# Minibinder swaps against a DUF1476 domain-containing protein

One arginine stands out on this target, a DUF1476 domain-containing protein from Alphaproteobacteria: four residues of the starting 91-residue minibinder converge on it. Every structure and effect described here comes from computer prediction, and none is measured.

Target sequence: MTSFDRREEAFEAKFAHDEENAFKVRAHALRMLGLWAADKLGETGKAAEDYARSLIDADIGGTPEAAFNKLVLDLSGCGVDAKQIREKRDALFATAQRAPD

Starting binder: SIKEEIRRLYRRYRRKMREAVEEAEKGGNNEEAIRRVRRIFREFKRRLRRYYRRVKRMESSFETDILLYLIASYFKRLDRFRRRILRYLSQ

A model of the two together, with the target as the first chain:
Amino acid sequence: MTSFDRREEAFEAKFAHDEENAFKVRAHALRMLGLWAADKLGETGKAAEDYARSLIDADIGGTPEAAFNKLVLDLSGCGVDAKQIREKRDALFATAQRAPD
Amino acid sequence: SIKEEIRRLYRRYRRKMREAVEEAEKGGNNEEAIRRVRRIFREFKRRLRRYYRRVKRMESSFETDILLYLIASYFKRLDRFRRRILRYLSQ
């Protein structure tokens, strides 16, 4: 076994646990953030769920800032500014990180 | 389950990439191994995209939203492995 192989096995072991927890936290936080934003937009039921899914799609398919930028644009007419969005995002990530499985 | 199917797919494609590296290390052609690793990644990406589309058609929920991020995570895992391989074979 080469040093390349040993290094790669170490990377895999680290990511096996850390990555699974991180994507669960992100999924939870982004879903809640999307539902919060949908409420500001006056959307309920399936429309709120569809909005939350659209935020997740933007996060996965875009730049690291894509979801944040989408929220800034979508909420611009609702009296919600970038600072408020950032504060809500940070609070929801903190909550998601503390939630047990 | 879809989660287990994706894990098996990842392990299979990671193994294919490792085999390409091993062939190059046995005195093979590094440039051929690089081309093979790139092809393996393109195939993996196509298969993951089919899973992603399938999950997107499912009802939105914590479970299905988690599956979307899981798919994205496995894509990034193999992409990082691919980049480390290409760096390794280019030295």

That arginine is R53. The binder's third helix runs past it and along a largely helical target surface that includes F23, F15 and F4. Each mutant is one swap in the current lead, which at first is the starting binder.

1. S60->Y replaces a loop serine that hydrogen-bonds to target R31. Carrying it, the binder is predicted to be weaker than the current lead. The tyrosine lies against target E49, D50 and R53 and hydrogen-bonds to D50, but the R31 bond goes, as does binder K56's backbone bond to R53. The bulky ring may unsettle the loop.

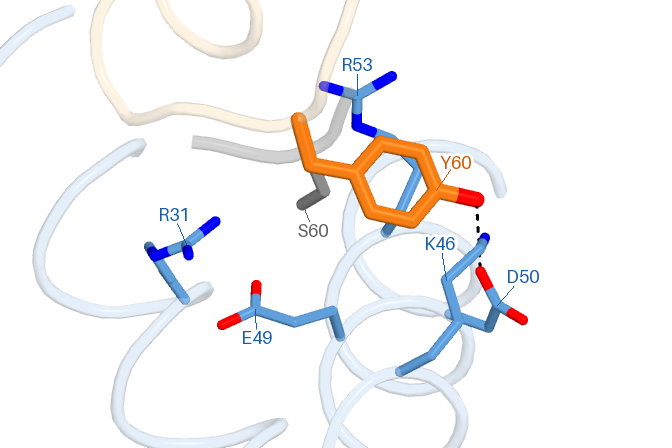
S60->Y near target R31, E49, D50 and R53, with the old side chain gray, the new one orange and target residues blue. Each close-up shows one of several predicted models, with close polar atoms joined by dashes; only those that persist from model to model count as bonds in the text.

2. F62->E removes a ring at the start of helix 3 that rests on target H28, R31 and M32. Compared with the current lead, predicted affinity is about unchanged. The glutamate hydrogen-bonds to H28, which may offset the lost packing.

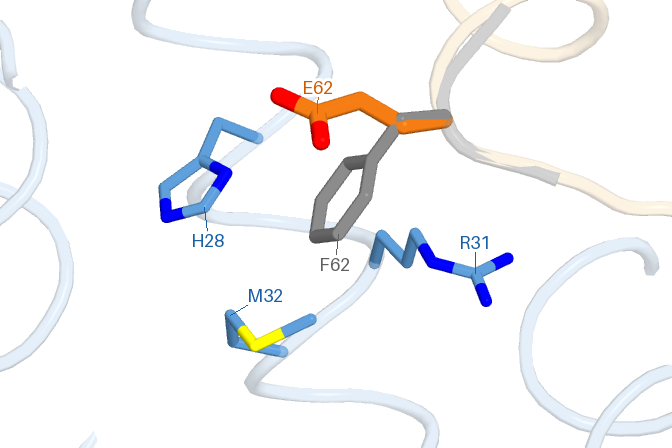
F62->E beside target H28, R31 and M32.

3. Y69->E alters a helix 3 tyrosine that contacts target F23, R26, A27, I56 and I60 and hydrogen-bonds to D59. The prediction is a worse binder. Glutamate keeps only R26 and A27 and brings its charge near D59, so lost nonpolar contact and repulsion probably both contribute.

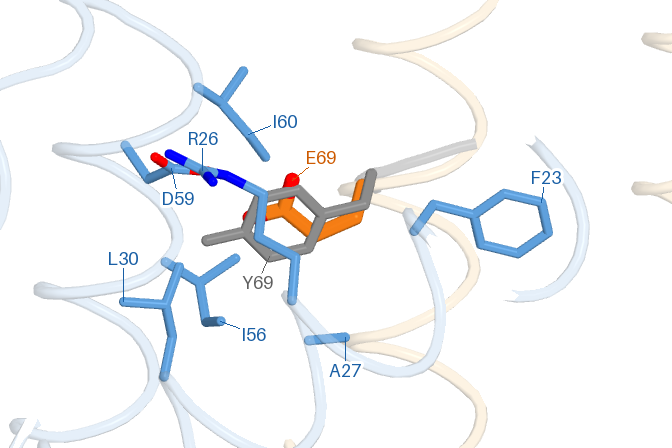
Y69->E among target F23, R26, A27, I56, D59 and I60.

4. S61->Q lengthens a loop residue that only grazes target R31 and R53. This mutant is expected to bind more weakly than the current lead. Glutamine makes equally little contact, and although distant binder R80 trades target E19 for E8, the contacts offer no clear explanation.

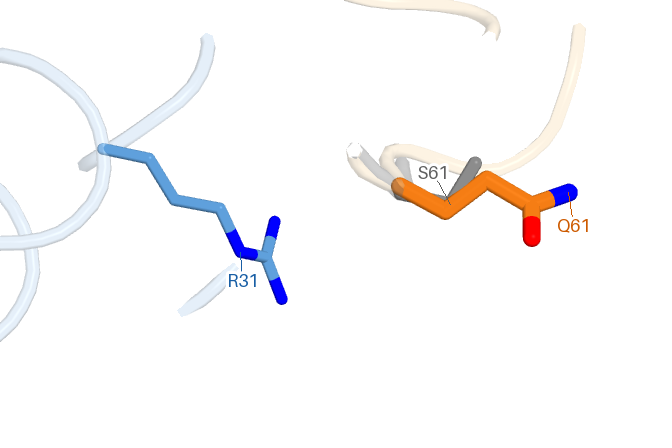
S61->Q near target R31.

5. K56->H changes a helix 2 lysine with a salt bridge to target D57 and a backbone hydrogen bond to R53. Predicted affinity rises, and this mutant becomes the current lead. Histidine keeps the backbone bond, hydrogen-bonds to D57 and also packs against R53. A compact, mostly neutral ring plausibly suits an arginine neighbor better than another positive charge.

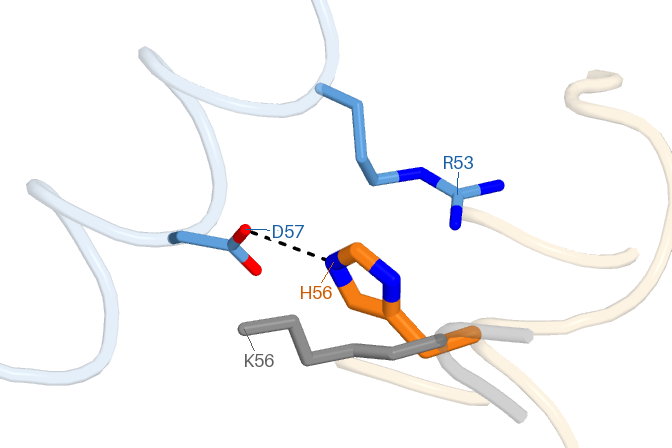
K56->H beside target R53 and D57.

6. R84->H replaces a helix 3 arginine that pairs with target E8 but sits near the positive target R7. In the model, the change is neutral. Histidine hydrogen-bonds to E8 and touches target F4 and R7, apparently an even trade for the salt bridge.

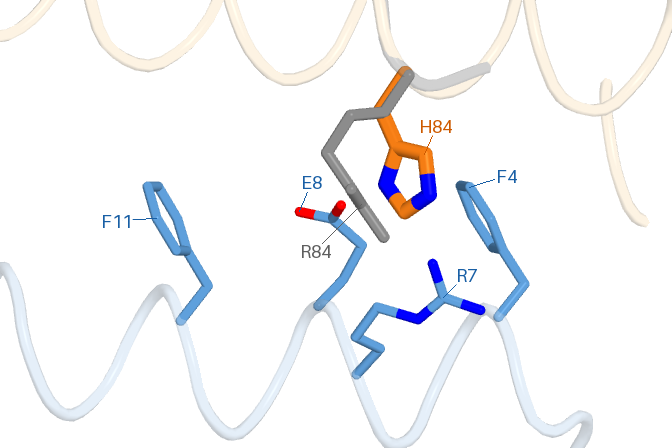
R84->H among target F4, R7, E8 and F11.

7. R82->K alters a helix 3 residue with no consistent target contact. The mutant is predicted to bind much like the current lead. Lysine preserves the charge and also stays off the target, which probably explains the tolerance.

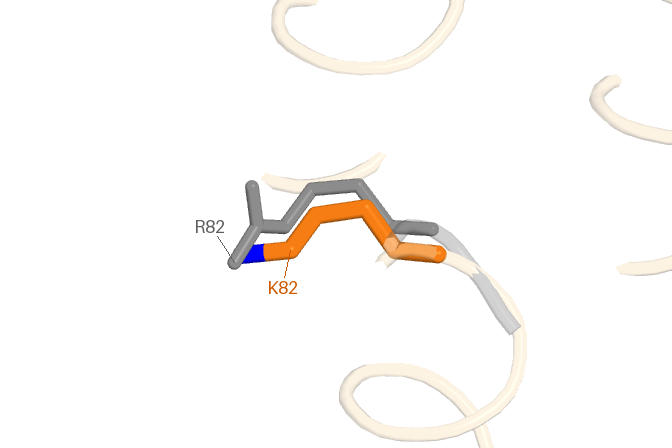
R82->K, with no target residue close enough to draw.

8. H56->Q removes the histidine that lies against target R53 and bonds to D57. Computed affinity falls relative to the current lead. Glutamine retains both hydrogen bonds but loses the packing on R53. Lysine lacks that packing too, which suggests it is the source of histidine's advantage.

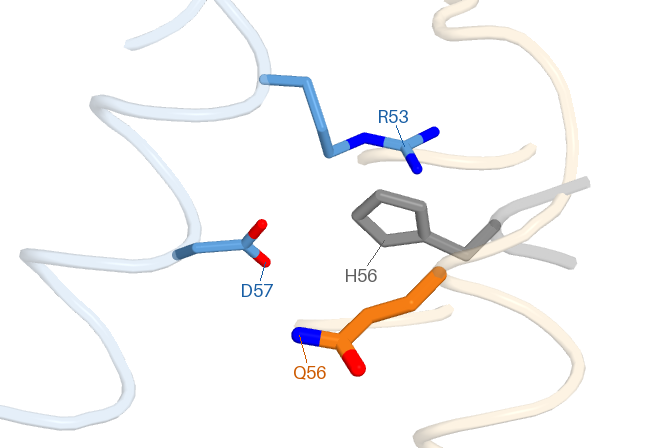
H56->Q beside target R53 and D57.

9. L68->D replaces a helix 3 leucine that leans on target R53. The prediction is a far worse binder. Aspartate loses that contact and sits near the negative target D57, while binder D65 loses its salt bridge to R53 and binder Y52 leaves target I60. Charge repulsion likely disturbs the whole patch.

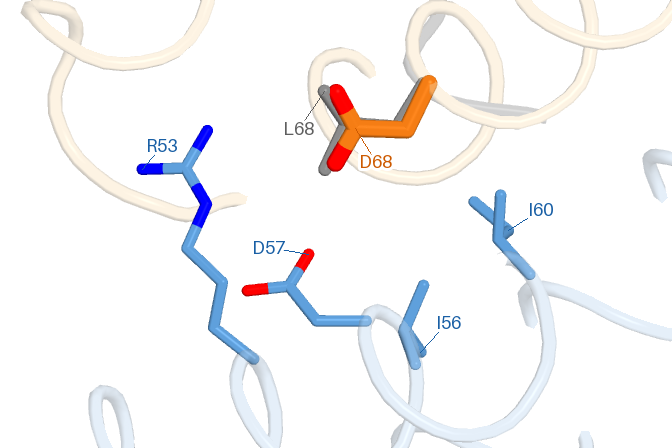
L68->D among target R53, I56, D57 and I60.

10. R7->S shortens a binder helix 1 arginine that forms a salt bridge with target E20. Predicted binding stays about level with the current lead. Serine makes no lasting contact, so the bridge seems to contribute little.

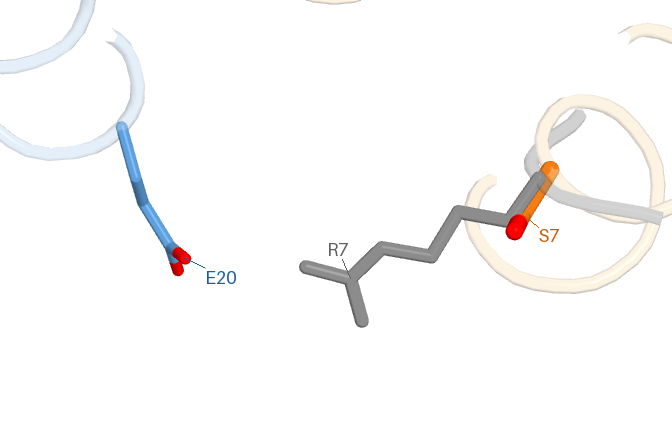
Binder R7->S near target E20.

11. D65->E extends a helix 3 aspartate that pairs with target R31 and R53 and touches I56. Modelled affinity shows no real change. Glutamate packs against all three but keeps only the R53 bridge, and binder S60 loses its bond to R31. Gains and losses may cancel.

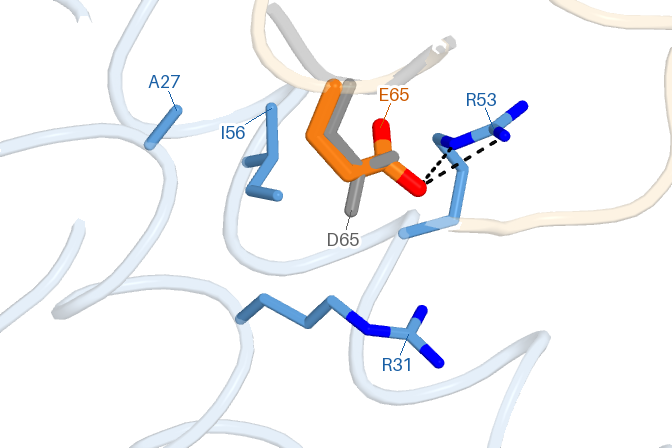
D65->E among target A27, R31, R53 and I56.

12. K3->Y changes a helix 1 lysine that, in the current lead, pairs with target E20. The predicted effect is neutral. Tyrosine hydrogen-bonds to E20 instead, again suggesting that this partner needs no particular salt bridge.

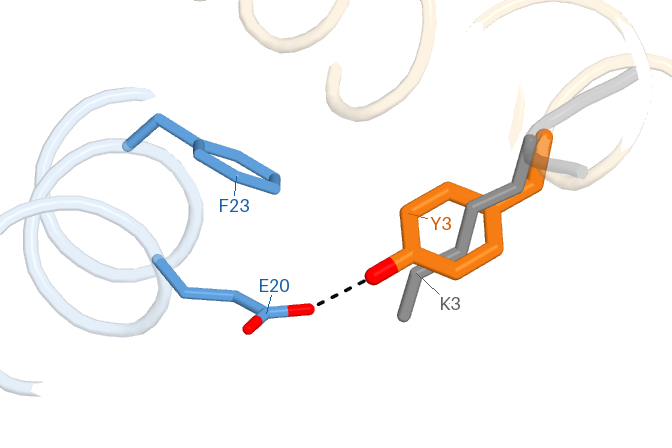
K3->Y near target E20 and F23.

13. F62->Y adds a hydroxyl to the ring resting on target H28, R31 and M32. Carrying it, the binder is expected to be weaker than the current lead. Tyrosine keeps H28 but leaves R31 and M32 for the target's terminal D101. Since glutamate is tolerated here, lost packing alone is an unlikely cause; the larger ring may fit awkwardly, without glutamate's bond to H28.

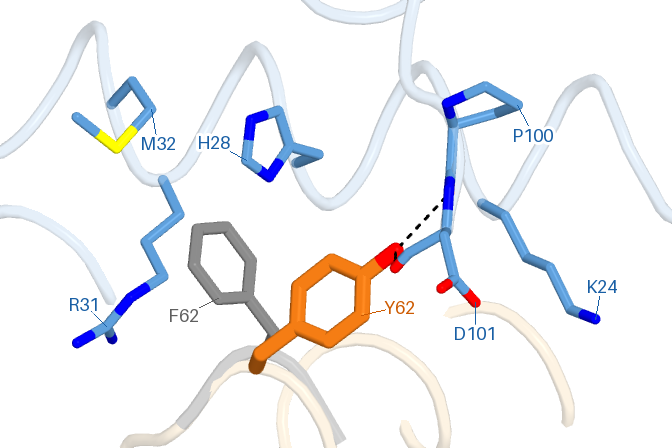
F62->Y among target H28, R31, M32 and D101.

14. D65->T removes the charge that pairs with target R31 and R53, next to I56. The model predicts a gain in affinity, making this mutant, which also carries H56, the current lead. Threonine gives up both salt bridges and nestles against target A27 and I56. Its methyl group probably suits this small nonpolar patch better than either acidic side chain.

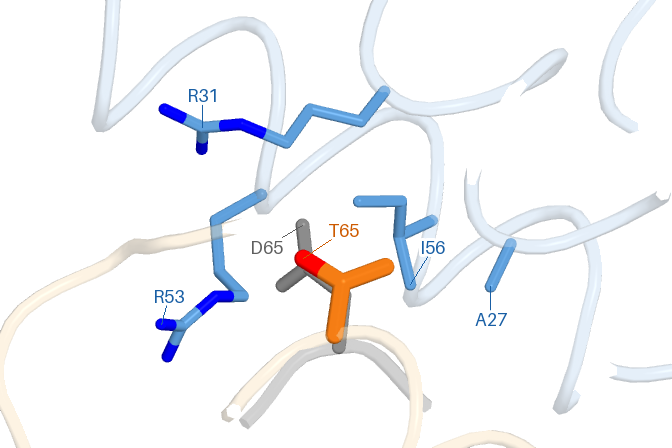
D65->T among target A27, R31, R53 and I56.

15. I40->L alters a helix 2 residue that makes no regular contact with the target. The computed result is a neutral change. Leucine stays off the interface too, and is presumably similar enough to preserve the fold.

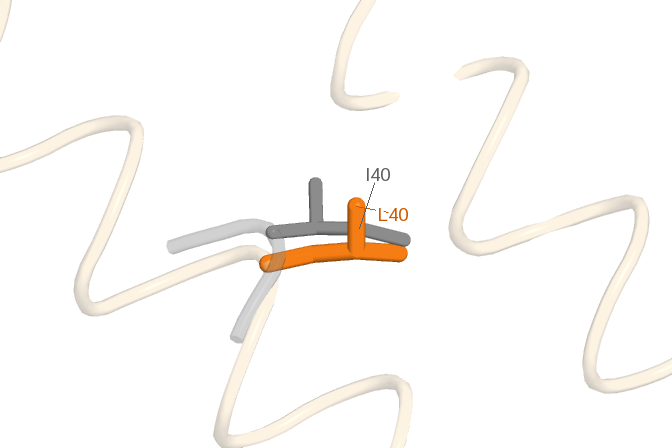
I40->L, with no target residue near enough to show.

16. R7->G strips away the binder side chain that pairs with target E20. The mutant is predicted to be about as strong as the current lead. Glycine, like serine, holds no contact, reinforcing the inference that this bridge is dispensable.

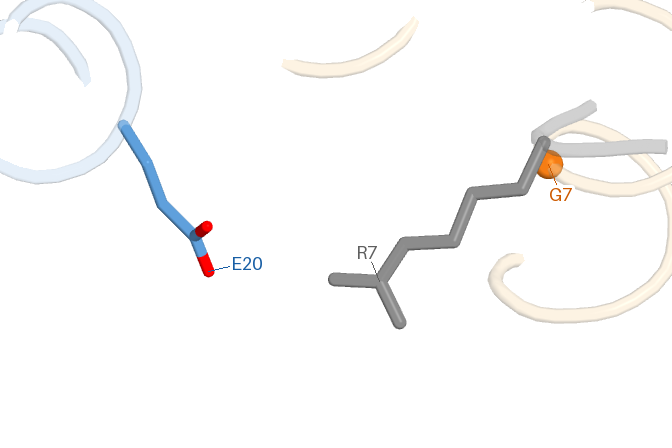
Binder R7->G near target E20.

17. L68->I moves the branch point of the leucine lying against target R53. Predicted affinity drops below that of the current lead. Isoleucine reaches target I56 and I60 as well as R53, but binder H56 loses its backbone bond to R53. Branching close to the backbone may shift the local fit despite the extra contact.

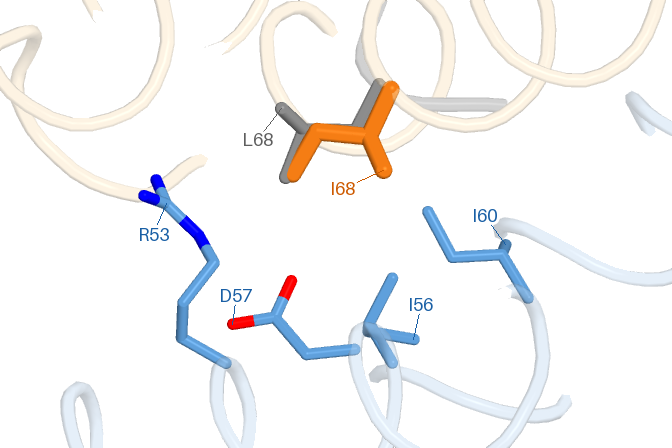
L68->I among target R53, I56, D57 and I60.

The best design overall is mutant 14, which carries K56->H and D65->T and is predicted to bind far better than the starting binder, with a confidently modelled interface.

Final binder: SIKEEIRRLYRRYRRKMREAVEEAEKGGNNEEAIRRVRRIFREFKRRLRRYYRRVHRMESSFETTILLYLIASYFKRLDRFRRRILRYLSQ

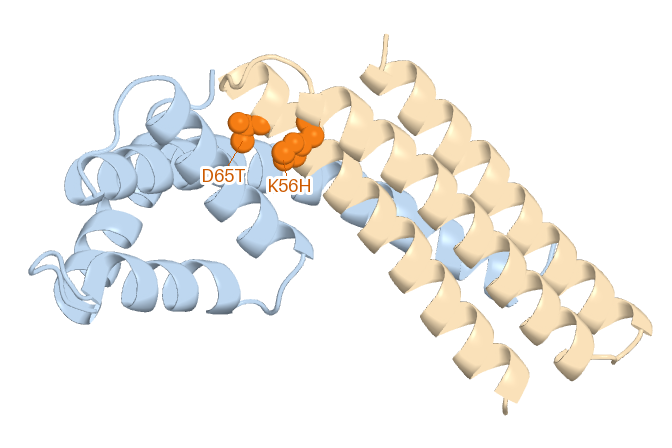
The final complex, with the target pale blue, the binder pale orange and the side chains that differ from the start as orange spheres.

The predictions favor close, uncharged packing around target R53 and the neighboring patch of F23, A27, I56 and I60. Binder positions 56, 65, 68 and 69 appear to carry this interface. Position 56 does best with a histidine that lies against R53 while bonding to D57, and position 65 with a small threonine rather than an acid. Position 68 prefers leucine even to isoleucine, and position 69 favors a tyrosine that spans the patch and bonds to target D59.

The models disfavor acids at binder 68 and 69, near target D57 and D59, as well as tyrosine at 60 or 62 and glutamine at 61. Phenylalanine and glutamate both serve at 62. The salt bridges from binder positions 3, 7 and 84 each look replaceable on their own. Binder F81, I85 and Y88 cover target F4, but their importance is untested.